# A nanobody against a bacterial HicB-like antitoxin

The starting design was a nanobody seated mainly against the strands of a bacterial HicB-like antitoxin domain-containing protein.

Target sequence: MLTIEDYEIVIVPSQEKVEHWLYVRFPDIPEILTGGSSIDEAIKNAKEAFDCHREALRKQGKELPEPKRTYALA

Starting design: EVQLLESGGGEVQPGGSLRLSCAASGFTGIIASMSWYRQAPGKQREWVSTIFAAGNTNYAESVKGRFTISRDNAKNTLYLQMSSLRAEDTAVYYCAAEEQFLDPDDPYDEYFKAYWGQGTLVTVKP

With each chain numbered sequentially, rather than by an antibody scheme, CDR1 covered target Tyr23 and Leu33. CDR2 lay against target Trp21 and the strand from Leu33 to Gly35, while CDR3 reached target Val12, Ser14 and Arg25. All structures and binding effects described here were computed, not measured. Each step mutated the parent sequence, meaning the best design up to that point.

## Step 1: F52N/A54M/Y108I

These mutations were predicted to be very harmful. Binder Phe52 had rested against target Trp21, Tyr23, Thr34 and Gly35, a surface that small, polar asparagine would probably cover poorly. The variant had no reliable pose, leaving the cause uncertain.

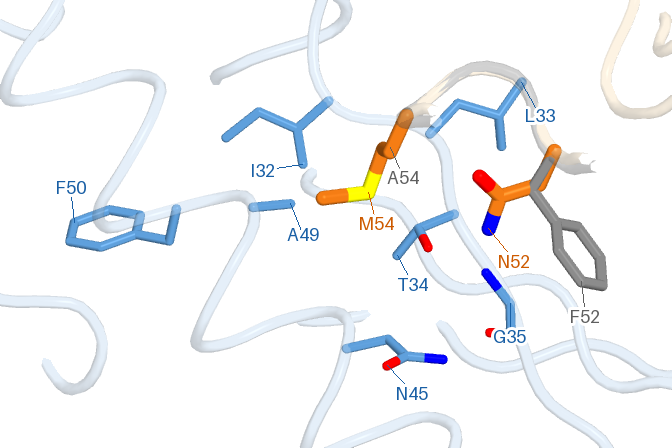
F52N/A54M overlaid on the parent pose near target Leu33, Thr34 and Gly35, with old side chains gray, new ones orange and target residues blue. Throughout, dashed lines are the polar contacts of just the one model drawn; some don't hold up in repeat predictions, and the text doesn't count them.

## Step 2: T50F/E98L/Y108M

The modelled interaction became far weaker, and the binder could not be placed confidently. Its Glu98 had hydrogen-bonded to target Ser14 and Tyr23, which a leucine side chain cannot do. Binder Phe50 may also have crowded target Trp21.

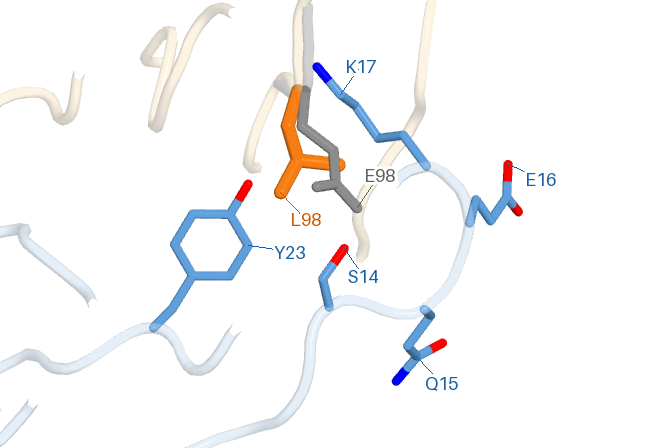
E98L overlaid on the parent pose near target Ser14 and Tyr23.

## Step 3: A54G/E98R/Q100W

This combination was expected to reduce affinity. Arginine reversed the charge of binder Glu98, and bulky tryptophan replaced the glutamine beside target Leu33. Either might have disturbed the fit, but no dependable pose emerged.

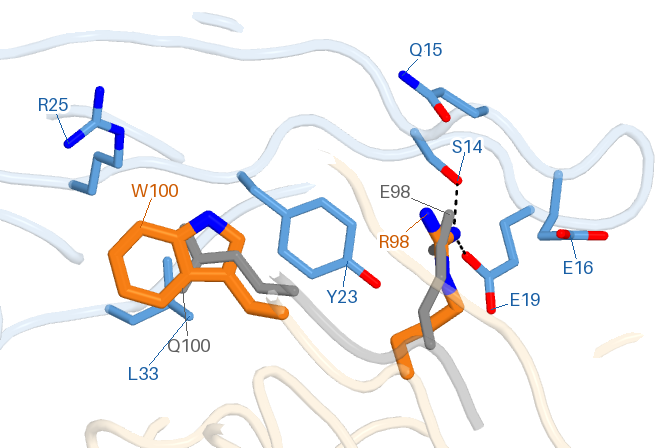
E98R/Q100W with target Ser14, Tyr23, Arg25 and Leu33.

## Step 4: S35H/F52M

The pair was predicted to be harmful. Binder Ser35 had made no steady target contact, whereas Phe52 was central. Flexible methionine may have substituted poorly for a flat ring, although the variant's placement was uncertain.

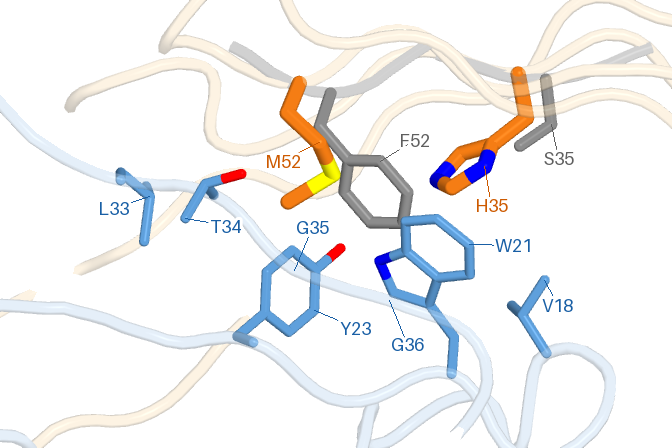
S35H/F52M with target Trp21, Tyr23 and Gly35.

## Step 5: S33T/A114V

Predicted affinity fell. Binder Ser33 had hydrogen-bonded to target Tyr23, and binder Ala114 had grazed target Glu16. Both replacements branch near the backbone and may have fitted awkwardly, but there was no trustworthy pose to check.

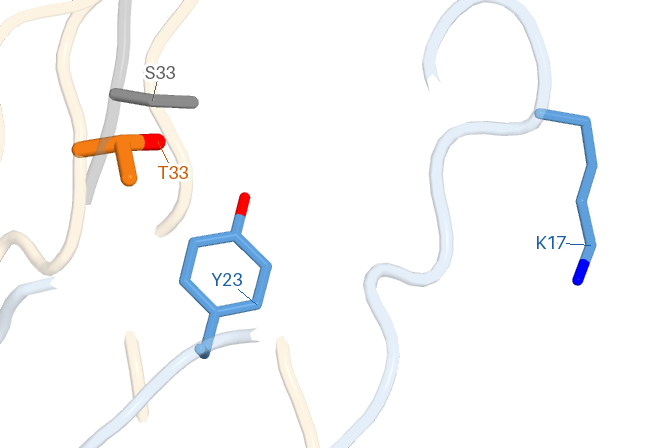
S33T with target Lys17 and Tyr23.

## Step 6: A32I/A53Y/F112Y

The modelled interaction weakened. All three mutations enlarged side chains facing the target's hydrophobic patch of Val12, Tyr23 and Leu33. Crowding somewhere was plausible, though the pose was too uncertain to locate it.

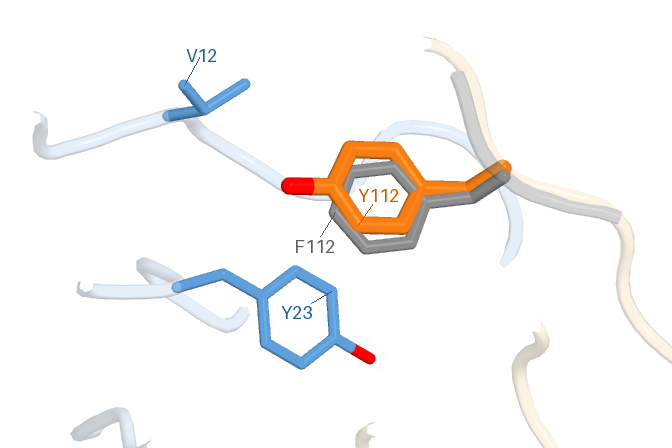
F112Y with target Val12 and Tyr23.

## Step 7: A32M/F52S

These mutations were expected to reduce affinity sharply. Serine removed the binder's Phe52 ring, while methionine added bulk beside target Tyr23 and Leu33. Lost aromatic packing was a reasonable inference, though no reliable pose supported it.

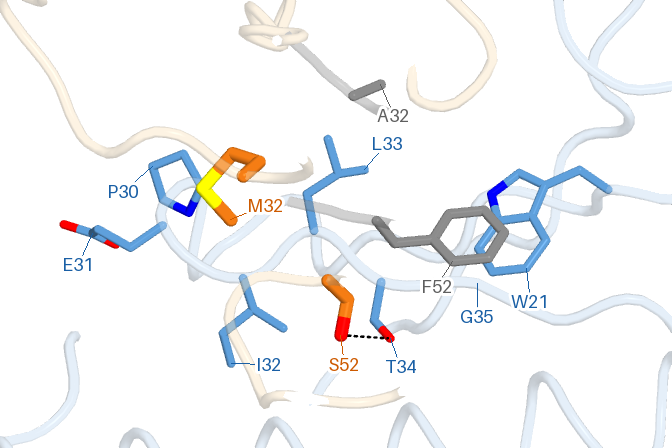
A32M/F52S with target Trp21, Leu33 and Gly35.

## Step 8: Q100R/L102Y

This pair was predicted to be harmless but brought no gain, so the parent sequence stayed. Binder Arg100 kept the contact with target Leu33 but brought positive charge near target Arg25. Binder Tyr102 met target Pro30, where leucine had met Arg25. These changes may have been minor or offset each other.

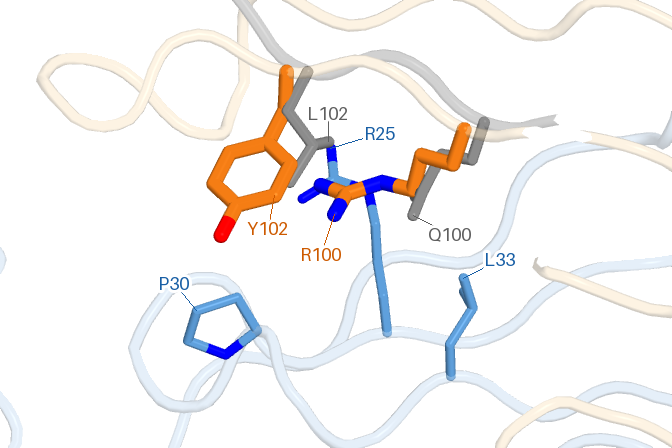
Q100R/L102Y with target Arg25, Pro30 and Leu33.

## Step 9: A53Y/Y108K

The modelled interaction became stronger, and both mutations entered the parent sequence. Binder Tyr53 lay against target Leu33 as alanine had, perhaps burying more hydrophobic surface. Binder Tyr108 had hydrogen-bonded to target Glu8 and touched Val10 and Pro27, whereas lysine found no steady partner. Those losses did not explain the gain, and neither mutation was tested alone.

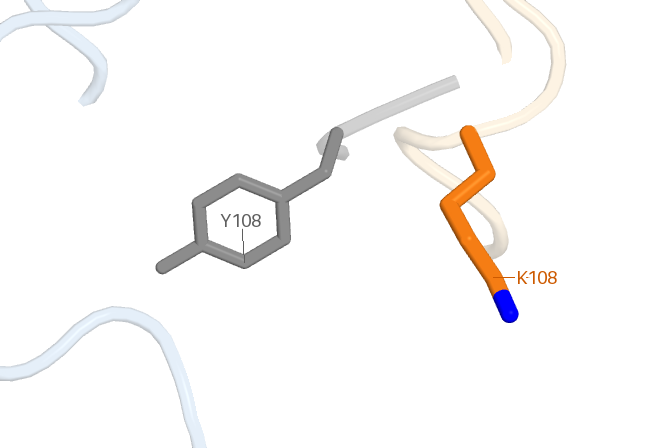
Y108K with the old binder overlaid on the new pose and no target residue close enough to draw.

## Step 10: N56P/A114L

These mutations were predicted to be harmful. Binder Pro56 touched target Thr34 and Asn45 but lacked asparagine's hydrogen bond to Thr34, a plausible cost. Binder Leu114 simply kept alanine's contact with target Glu16.

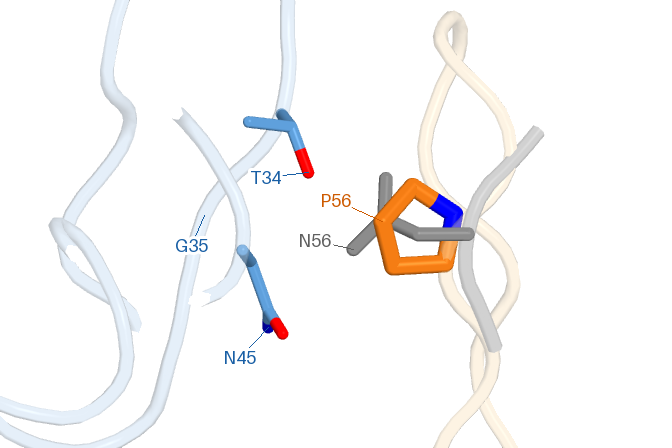
N56P with target Thr34, Gly35 and Asn45.

## Step 11: I30S/A114L

Affinity was expected to drop. Binder position 30 only brushed target Leu33 before and after, while binder Glu110 lost contact with target Val12. Binder Leu114 again met target Glu16, suggesting that extra hydrophobic bulk suited this charged neighbor poorly.

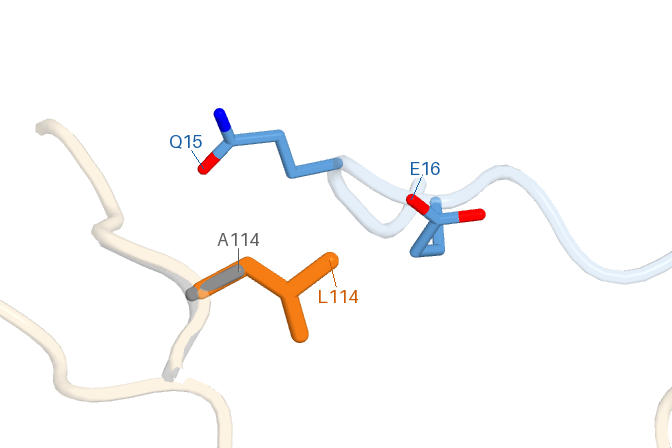
A114L near target Gln15 and Glu16, with the old binder overlaid on the new pose.

## Step 12: Y53A/Q100R/E110D

The modelled interaction became much weaker. Binder Ala53 gained a backbone hydrogen bond to target Leu33 but offered no ring to cover it. The shorter binder Asp110 kept the salt bridge to target Arg25 but lost Val12, and binder Arg100 again approached Arg25. Reduced packing and repulsion may have outweighed new contacts with target Gln15.

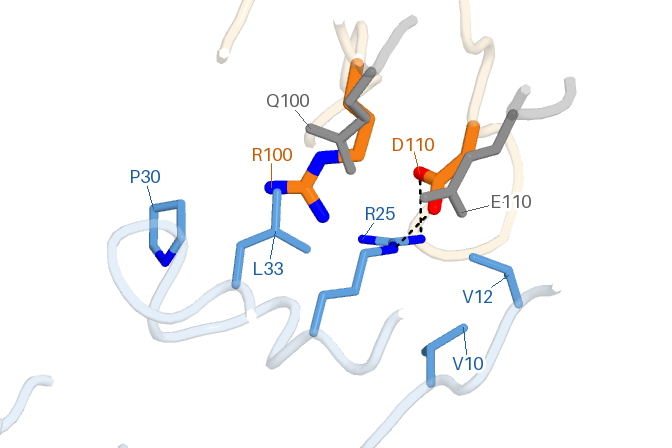
Q100R/E110D with target Val12, Arg25 and Leu33.

## Step 13: S33N/Y53F/N56Y

A large loss of affinity was predicted. Binder Ser33 and Asn56 had hydrogen-bonded to target Tyr23 and Thr34, respectively. A rigid ring at binder position 56 may have fitted poorly, but without a credible pose the cause stayed open.

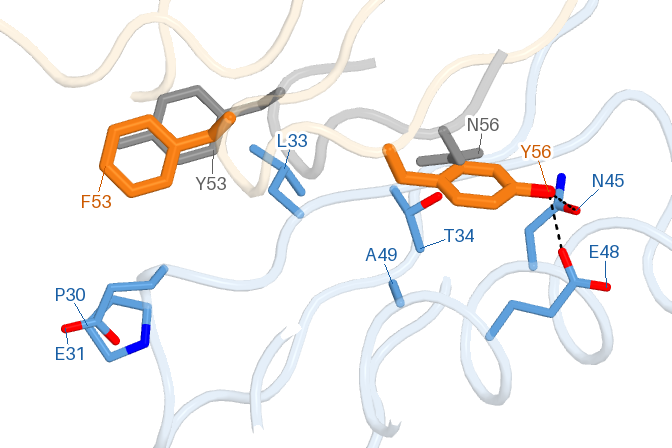
Y53F/N56Y with target Leu33, Thr34 and Asn45.

## Step 14: A32G/S35G/F52M

This set was predicted to be very harmful, and its placement was unreliable. Binder Ala32 and Phe52 had both touched target Tyr23. Removing the methyl group and ring probably thinned that packing, and the glycines may have loosened CDR1.

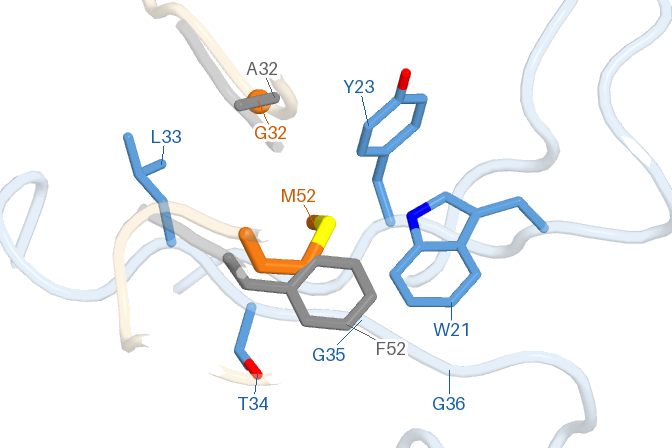
A32G/F52M with target Trp21, Tyr23 and Leu33.

## Step 15: N58L/F112L

The modelled interaction grew weaker. Binder Leu58 traded a hydrogen bond to target Glu41 for contact with Gly36. Binder Leu112 kept target Tyr23 and gained a backbone hydrogen bond to Gln15, but left Val12. Binder Glu98 also switched its hydrogen bond from target Ser14 to Gln15. The new contacts apparently failed to compensate.

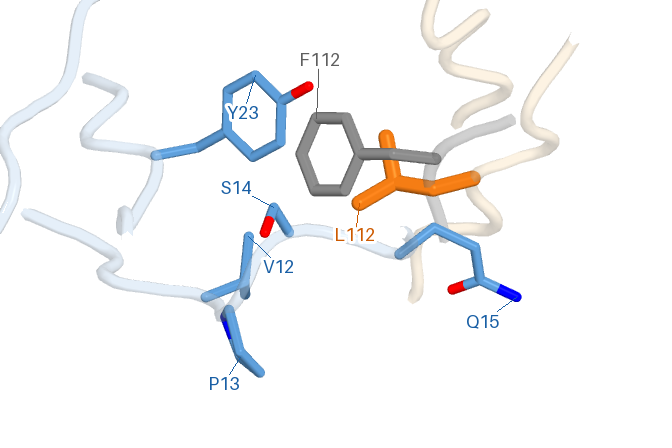
F112L with target Val12, Gln15 and Tyr23.

## Step 16: S33M/T50V/N56Q

These mutations were expected to enhance affinity, and all joined the parent sequence. Binder Met33 gave up the hydrogen bond to target Tyr23 but lay against both Trp21 and Tyr23, while binder Val50 offered Trp21 a wholly nonpolar neighbor. The longer binder Gln56 preserved the hydrogen bond to target Thr34 and reached Ala49 as well as Asn45. Binder Phe52 additionally met target Gly36. Broader packing probably helped, though no mutation could be credited individually.

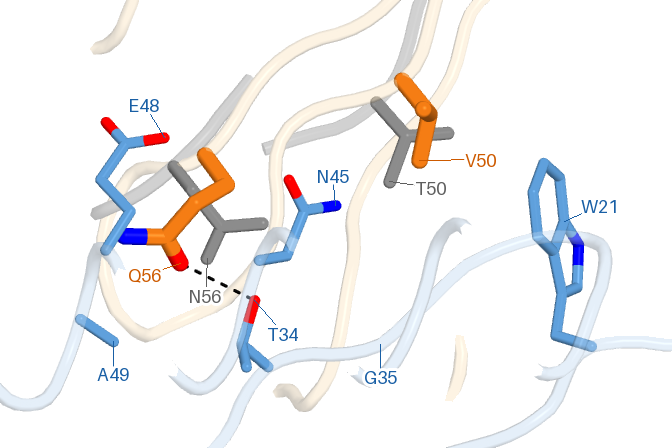
T50V/N56Q with target Trp21, Thr34, Asn45 and Ala49.

## Step 17: Q56T/Q100F

Predicted affinity fell steeply. Binder Thr56 still hydrogen-bonded to target Thr34 but no longer reached Ala49, and binder Phe100 pressed against target Arg25 and Leu33, which glutamine had only skimmed. Contacts shifted elsewhere, including loss of the bond between binder Glu98 and target Ser14, suggesting a less favorable seating.

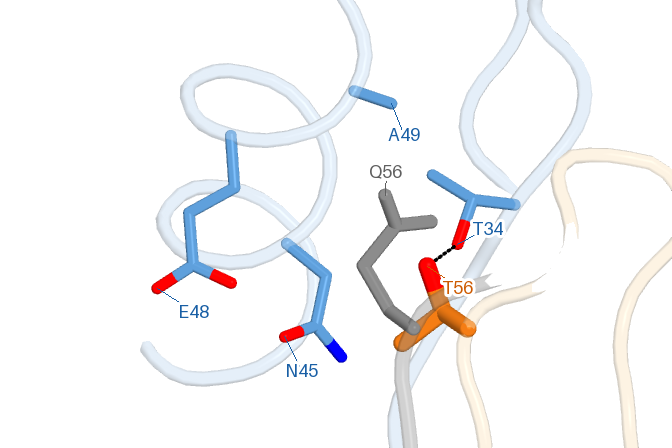
Q56T with target Thr34, Asn45 and Ala49.

## Step 18: A32R/F52N

The pair was predicted to be highly harmful. It put charged and polar groups where binder Ala32 and Phe52 had covered target Trp21, Tyr23 and Leu33. Burying such groups was probably costly, although no dependable pose was obtained.

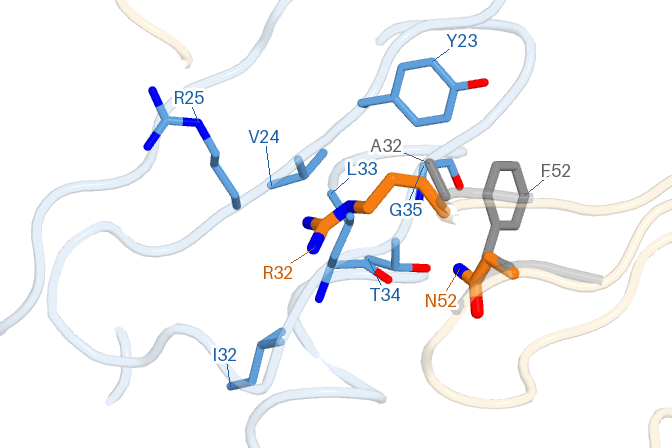
A32R/F52N overlaid on the parent pose near target Tyr23, Arg25 and Leu33.

## What the target wants from a binder

The best design carried S33M/T50V/A53Y/N56Q/Y108K. Its modelled interaction was far stronger than the starting design's, with moderate confidence in the interface.

Final design: EVQLLESGGGEVQPGGSLRLSCAASGFTGIIAMMSWYRQAPGKQREWVSVIFYAGQTNYAESVKGRFTISRDNAKNTLYLQMSSLRAEDTAVYYCAAEEQFLDPDDPKDEYFKAYWGQGTLVTVKP

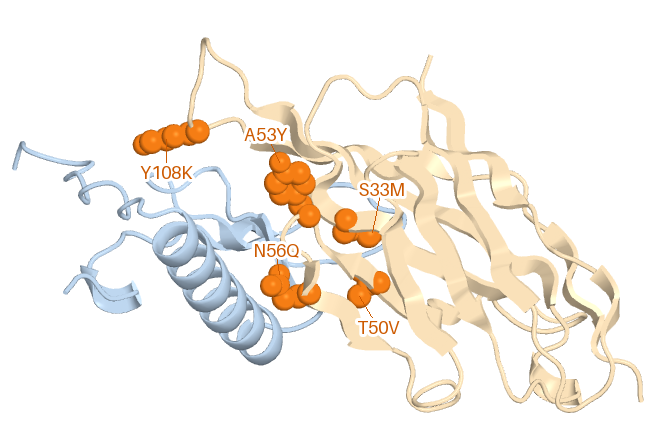
The final complex, with the target pale blue, the binder pale orange and side chains that differ from the start as orange spheres.

The predictions favored hydrophobic cover for target Trp21, Tyr23 and Leu33, supplied by a small binder Ala32, flexible Met33, compact Val50 and aromatic Trp47, Phe52, Tyr53 and Phe112. Around this core they favored polar side chains with sufficient reach: binder Gln56 to target Thr34, binder Asn58 to target Glu41, binder Glu98 to target Ser14 and Tyr23, and binder Glu110 to target Arg25. The hydrogen bonds of binder Ser33 and Tyr108 appeared dispensable.

The changes to avoid, according to the predictions, were replacing binder Phe52, Ala32 or Glu98, enlarging Ala114, and removing the amide at position 56. Because every step combined mutations, these preferences remained inferences about individual positions.